A serine in an Asp-Ser-Leu motif is the landmark of this site, and in acyl carrier proteins it bears the phosphopantetheine arm that holds the growing acyl chain. The target was the acyl carrier protein from Phycisphaerae, and the binder was a 118-residue nanobody.

Target sequence: MRDDSPSPEPEAKRPGLKLAQGHATIEAQPPRRRAGSSYRRRTDVTEAEIEAKVIDIVAEQMGVDKSEITRETNFTNDLNADSLDTVELVMEFEDEFETSIPDEEAEKIQTVGQAIEYICKAAGNKG

Starting nanobody: QVQLQESGGGLVQAGGSLRLSCAASGYISSIRVEGWYRQAPGKEREFVAAITRSGSTFYADSVKGRFTISRDNAKNTVYLQMNSLKPEDTAVYYCAARITRYGRNSYWGQGTQVTVSS

In silico complex, binder last:
């Protein structure tokens, strides 16, 4: 039902949805995976996987090519993010990684690398 | 499409309060962030406050402690409670909404004038 006014799904109930996949493990050299092709992949809890997802979100939200983004990329200075852009990036990170980023922590996140660090730390704490 | 309609502006004495409303209609299920900006004559539009779909709130430093943003999902309306108003808060206040699916696309209301007199 994609068009219009259908069921009033309250979006506010979604923060904190639990991850369906295994849990985040975020280290420098997380176990890449289990054996066998039928293996459940540990989801995307490695730092490389988190980085790739963060870069995808930033590129989509800011309208730039992924190749222009590095860990040193500053949201405001390099990508011209305004305040609504940064709020929206925080929301997208929370949704994608099923985590919470309080305003106080969000204020410390000024670069792509800092976002990756925060998310990796939060994911390690979960698992 | 999304339509936003602001209301609640007006003239108020310094130190007073006003509550702005922003009613949303149209394809509102896609909205992820709603917020308020303001523009004083001769100045660039500046961010005031925002609220996310999950209910997190964000404020410009110049209004922290004085303004409160909130949302009533049953009415699809976002409010900006403005207390302790100063003449420097005089501006046209615009409601804005963002849909992440299209990058930095924003929808804006027409604006409501707030004038704070001394």
């Amino acid at each position: 039902m994609r068009d219009d006014s259908p069921s009033p799904e309250p979006e506010a109930k979604r923060p904190g949805l639990k991850l369906a996949q295994g849990h985040a493990t975020i280290e420098a050299q997380p176990p890449r995976r289990r054996a066998g092709s039928s293996y459940r992949r540990r989801t995307d809890v490695t730092e490389a996987e988190i980085e790739a997802k963060v870069i995808d979100i930033v590129a989509e939200q800011m309208g730039v090519d992924k190749s222009e983004i590095t860990r040193e990329t500053n949201f405001t200075n390099d990508l011209n993010a305004d305040s609504l852009d940064t709020v929206e990036l925080v929301m997208e990170f929370e949704d994608e990684f099923e985590t919470s980023i309080p305003d106080e922590e969000a204020e410390k996140i000024q670069t792509v690398g800092q976002a990756i660090e925060y998310i990796c730390k939060a994911a390690g704490n979960k698992g | 499409q999304v339509q936003l309609q602001e209301s609640g502006g007006g003239l108020v004495q310094a130190g007073g309060s006003l509550r702005l409303s922003c009613a949303a209609s149209g394809y509102i299920s896609s909205i992820r962030v709603e917020g308020w900006y303001r523009q004083a004559p001769g100045k660039e539009r500046e961010f005031v406050a925002a609220i996310t779909r999950s209910g997190s709130t964000f404020y410009a430093d110049s209004v922290k402690g004085r303004f409160t943003i909130s949302r009533d999902n049953a009415k699809n309306t976002v409010y900006l409670q403005m207390n302790s108003l100063k003449p420097e808060d005089t501006a046209v206040y615009y409601c804005a909404a963002r849909i992440t699916r299209y990058g930095r696309n924003s929808y804006w209301g027409q604006g409501t004038q707030v004038t704070v007199s001394s």

Nothing was measured in a laboratory: every structure and every outcome was computed. Numbering runs sequentially along each chain and follows no antibody scheme. Swaps were always made in the binder, and each trial was compared with the incumbent, the best design up to that point.

Trial 1 made I99→A/R101→I in CDR3. The starting design had no reliable placement on the target, so neither old residue had identifiable partners. The predicted effect was neutral, and the start remained the incumbent. Neither new side chain found a lasting contact.

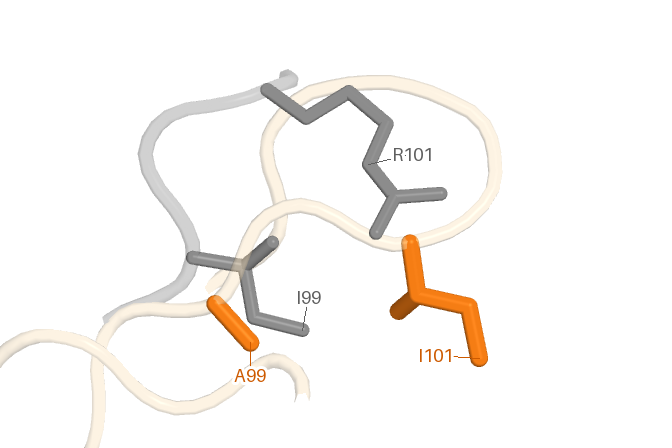
I99→A/R101→I, with old side chains gray and new ones orange; target residues, blue in these close-ups, are here too distant to appear. Dashes in these pictures mark polar contacts in a single prediction; the discussion ignores those that don't recur across predictions.

Trial 2 applied R53→K/S54→R/S106→T, the first two in CDR2 and the last in CDR3, to the same unplaced design. The result was a better predicted binder and became the incumbent. R54 lay against target E94 and D95, forming a salt bridge with D95, while K53 grazed target M91 and T106 grazed target L84. An arginine reaching an acidic stretch of helix was a plausible anchor, although no swap was tested alone.

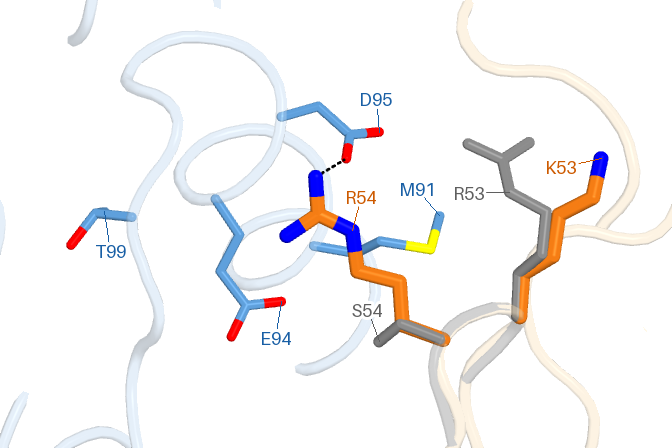
R53→K/S54→R beside target M91, E94, D95 and T99.

Trial 3 made Y102→V/T106→N in CDR3, where the old residues lightly touched target E60 and L84, respectively. The pair was computed to be unfavorable and was dropped. The binder no longer had a dependable position. Perhaps even glancing contacts from a ring and a methyl group had helped steady it.

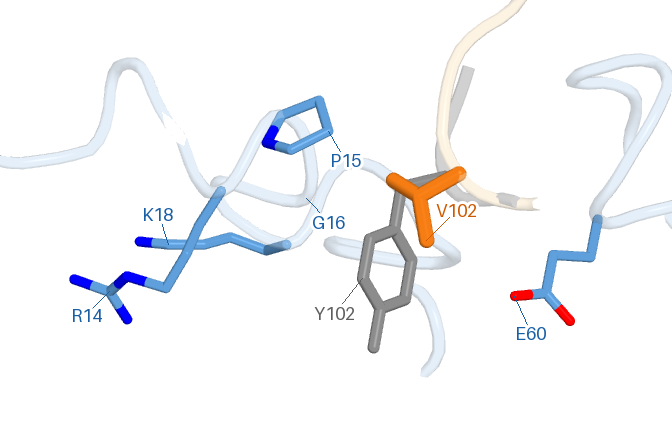
Y102→V with target R14, P15, G16, K18 and E60.

Trial 4 made R32→L/R98→I. In CDR1, R32 had formed salt bridges with target E88 and E92 and rested on M91. In CDR3, R98 had paired with target D85 and E88 and leaned on L84. A predicted loss followed, and both arginines stayed. The variant could not be placed with confidence, probably because hydrocarbon side chains offered nothing to those carboxylates.

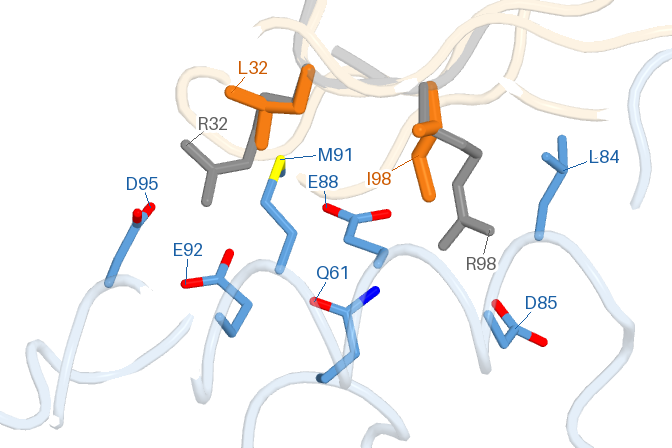
R32→L/R98→I among target L84, D85, E88, M91 and E92.

Trial 5 made Y102→F/G103→S in CDR3. Y102 had only brushed target E60, and G103 had no regular partner. The predicted gain was large, and both swaps entered the incumbent. The binder shifted, and F102 settled against target E60, Q61 and E92, while S103 made no lasting contact. Without its hydroxyl, the ring may have fitted more easily along the methylene groups of those polar side chains. Serine could also have restrained the loop, so the credit could not be divided.

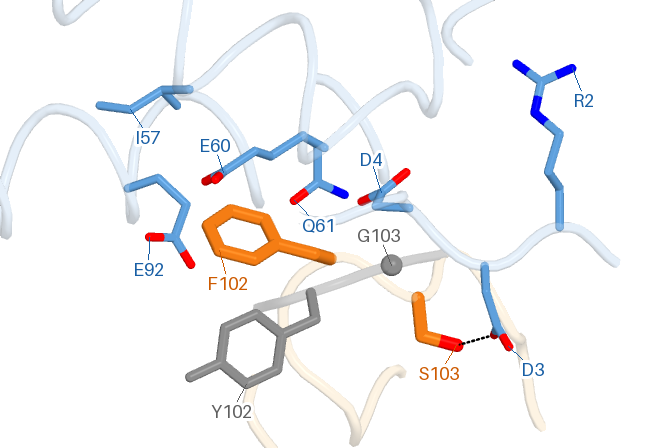
Y102→F/G103→S with target residues including I57, E60, Q61 and E92.

Trial 6 made R54→K/R101→F. R54 had been paired with target D95, while R101 in CDR3 lay along target E92 and formed a salt bridge with it. The predicted effect was strongly negative, and the incumbent stood. No trustworthy arrangement of the complex remained. Phenylalanine could not replace an ion pair, and lysine, though positive, lacks arginine's reach and broad hydrogen-bonding head. Either change could have been responsible.

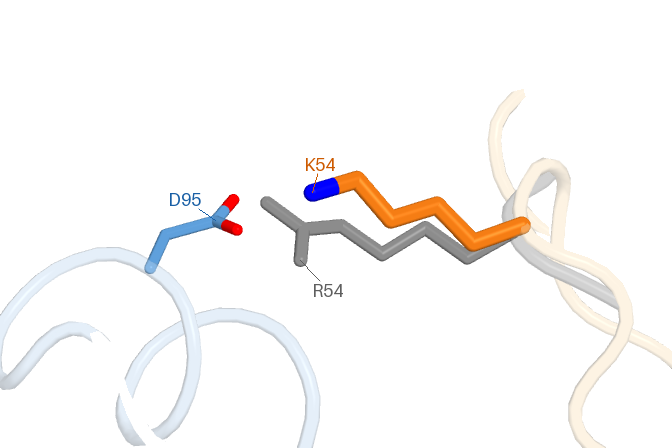
R54→K next to target D95.

Trial 7 made F58→N/S103→Q. F58 in CDR2 had rested on target V87, and S103 had no consistent contact. This was a far poorer predicted binder and was set aside. In the shifted complex, N58 still met target V87, Q103 remained free, and binder D61 had moved away from the like charge of target E107. These contacts did not explain the loss, though a small amide may have covered valine less well than a ring.

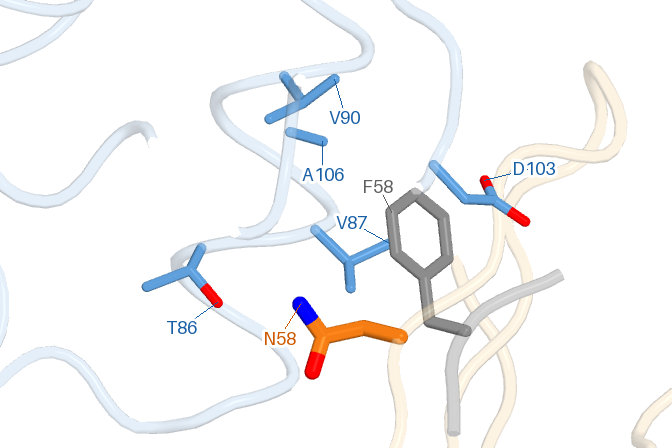
F58→N near target T86, V87, V90, D103 and A106.

Trial 8 made F102→N/R104→H/T106→I in CDR3. F102 had covered target E60, Q61 and E92, and T106 had skimmed target L84. R104 had lain against target M62 and D85, with a salt bridge to D85 and a hydrogen bond to the N80 backbone. The set was computed to be highly unfavorable and was discarded. After a shift, N102 held only target E60, adding a hydrogen bond, and H104 kept only target M62. I106 pressed on target L84, but binder R98 lost its hold there. The new contacts apparently could not repay the missing ring and charge.

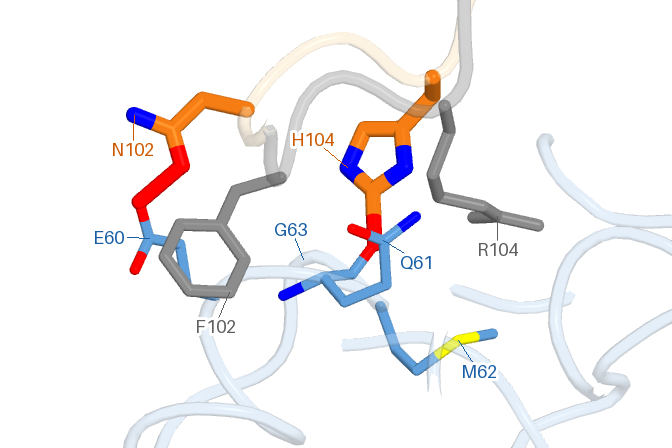
F102→N/R104→H alongside target E60, Q61, M62 and G63.

Trial 9 made V33→H/F102→H/R104→W. V33 in CDR1 had sat on target V87 and M91, F102 on target E60, Q61 and E92, and R104 had engaged target M62, N80 and D85. The outcome was a large predicted loss, so nothing carried forward. The binder lost any definite placement. Likely causes included polar histidines replacing nonpolar side chains and a bulky, neutral tryptophan replacing a partner for target D85.

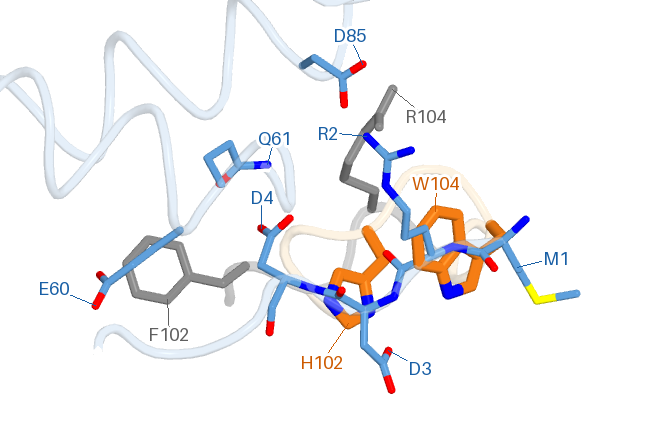
F102→H/R104→W with target residues including E60, Q61 and D85.

Trial 10 made K53→S/T100→E. K53 had by now come to rest on target M91, while T100 in CDR3 just reached target E88. The predicted effect was positive, and this variant became the incumbent. The binder moved, leaving S53 in faint contact with target M91 and E100 with target E88. Binder R101 stopped lying along target E92 but kept its salt bridge. The contacts offered no clear reason for the gain, which was surprising for a more negative binder facing an acidic surface.

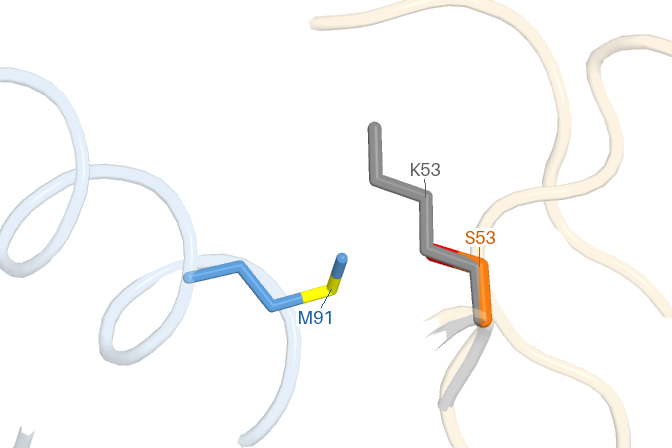
K53→S beside target M91.

Trial 11 made V33→I/T57→L/F102→S. V33 had contacted target V87, T57 in CDR2 had grazed target D103, and F102 had retained target E60, Q61 and E92. The variant was a poorer predicted binder and was not kept. With the binder shifted, I33 spread across target V87, E88 and M91, L57 made a backbone hydrogen bond to target D103, and binder R54 reached target M91. However, S102 only brushed target E88, binder R98 no longer lay against that glutamate, and binder R101 lost its bridge to target E92. Those losses probably outweighed the additions.

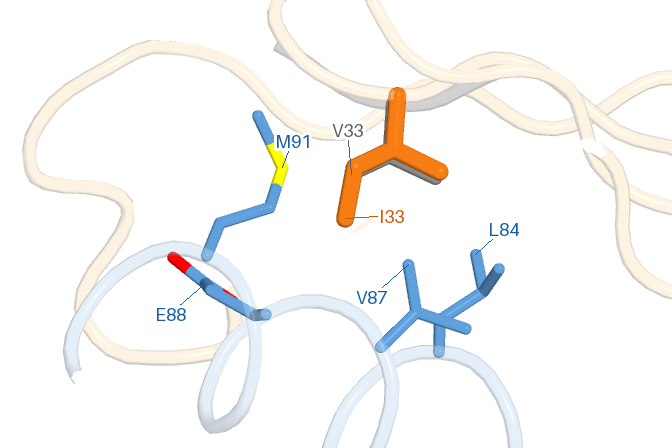
V33→I among target L84, V87, E88 and M91.

Trial 12 made F58→Y/R98→K. F58 had leaned on target V87. R98 had bridged target D82, D85 and E88 while lying against L84 and E88. The pair was computed to be unfavorable, leaving the incumbent in place. Y58 added a contact with target D103, and K98 lay against target L84, D85 and E88 but bridged only D85. The accompanying shift brought binder V33 onto target E88 and gave binder Y37 a hydrogen bond to the target L84 backbone. Binder F102 traded its packing against target Q61 and E92 for a backbone hydrogen bond to Q61. Lysine seemed unable to span the acidic cluster as arginine had, though the tyrosine may also have contributed.

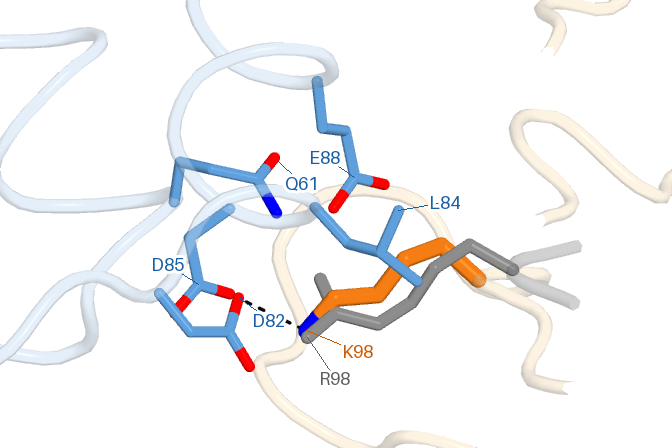
R98→K with target Q61, D82, L84, D85 and E88.

Trial 13 made V33→Y/R54→Y/R98→N. V33 had touched target V87, R54 had paired with target E94 and D95, and R98 had held the target's acidic cluster around L84. The predicted effect was sharply negative, and the swaps were dropped. The binder adopted a different orientation, with Y33 on target M91, Y54 against target E94 and D95 without salt bridges, and N98 disengaged. Removing both positive anchors was a likely cause, possibly compounded by bulk at position 33.

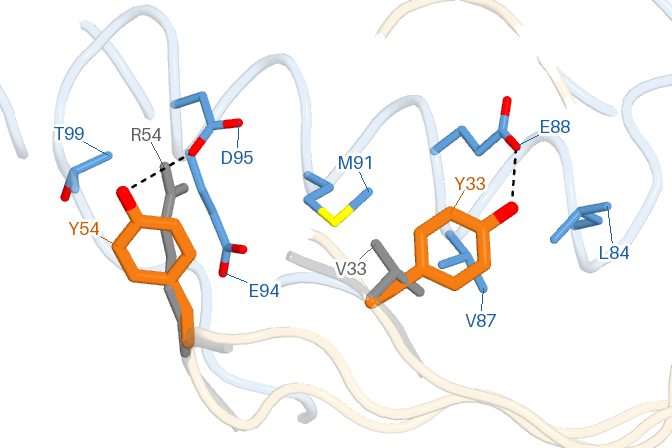
V33→Y/R54→Y near target V87, E88, M91, E94 and D95.

Trial 14 made E34→T/N105→E, in CDR1 and CDR3, where neither old residue had a persistent target partner. Predicted binding was essentially unchanged, and the incumbent stayed. Although the binder shifted, neither new residue engaged the target, which probably explained the tolerance.

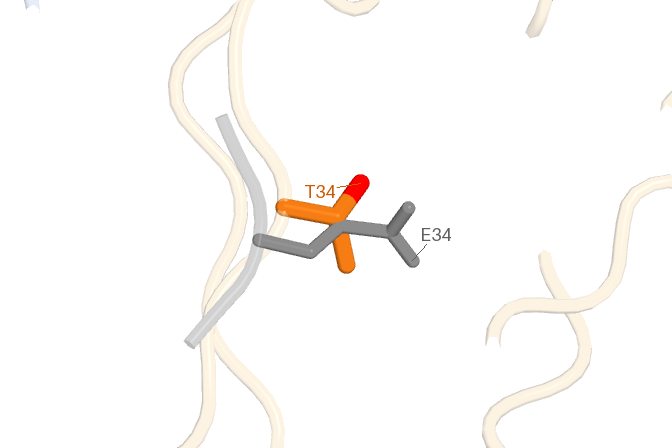
E34→T, with no target residue near enough to draw.

Trial 15 made F102→S/N105→E. F102 had lain across target E60, Q61 and E92, while N105 was unengaged. A large predicted loss resulted, and the pair was rejected. Neither new residue held a contact. The shifted binder brought V33 to target E88 and R101 to target Q61, but its R54 lost the bridge to target E94. Since N105→E had been tolerated in trial 14, albeit with another swap, removing the ring was the likelier cause.

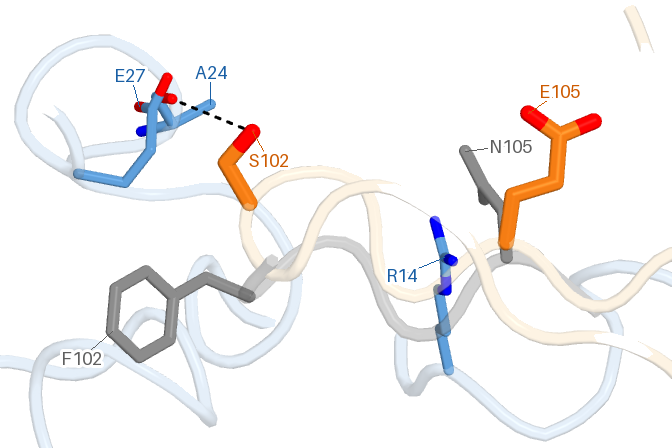
F102→S/N105→E with target R14, A24 and E27.

The best design overall came from trial 10. It was a far better predicted binder than the start, from which it differed by R53→S/S54→R/T100→E/Y102→F/G103→S/S106→T, and its interface was modelled with confidence.

Final sequence: QVQLQESGGGLVQAGGSLRLSCAASGYISSIRVEGWYRQAPGKEREFVAAITSRGSTFYADSVKGRFTISRDNAKNTVYLQMNSLKPEDTAVYYCAARIERFSRNTYWGQGTQVTVSS

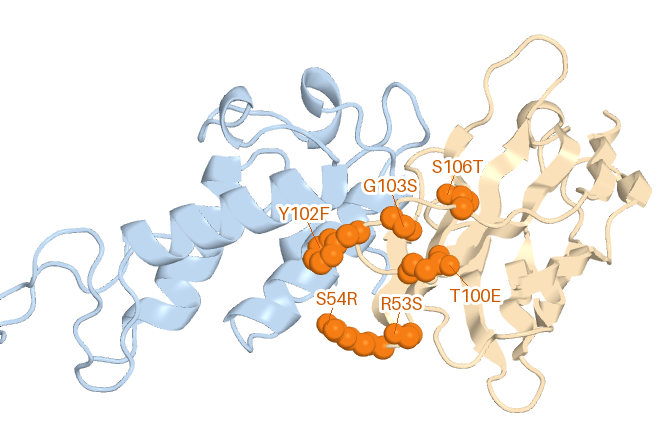
The whole complex, with the target pale blue, the binder pale orange and side chains that differ from the start as orange spheres.

Against this acidic, largely helical site, the predictions favored arginines facing the carboxylates. Binder R98 paired with target D82, D85 and E88, R32 with target E88 and E92, R54 with target E94 and D95, R101 with target E92, and R104 with target D85. Framework K64 added a bridge to target E107.

They also favored uncharged cover for the surface between the acids: binder V33 and F58 on target V87, Y37 on target L84, T52 on target M91, and F47 on the target's landmark S83. At binder position 102, the preference was for phenylalanine lying across target E60, Q61 and E92.

The changes to avoid, with the caution that swaps always came in groups, were replacing the interface arginines, even with lysine, putting small or polar residues at 102, and enlarging V33 or making F58 more polar. Binder positions 34 and 105, which made no lasting target contact, appeared to leave room for variation.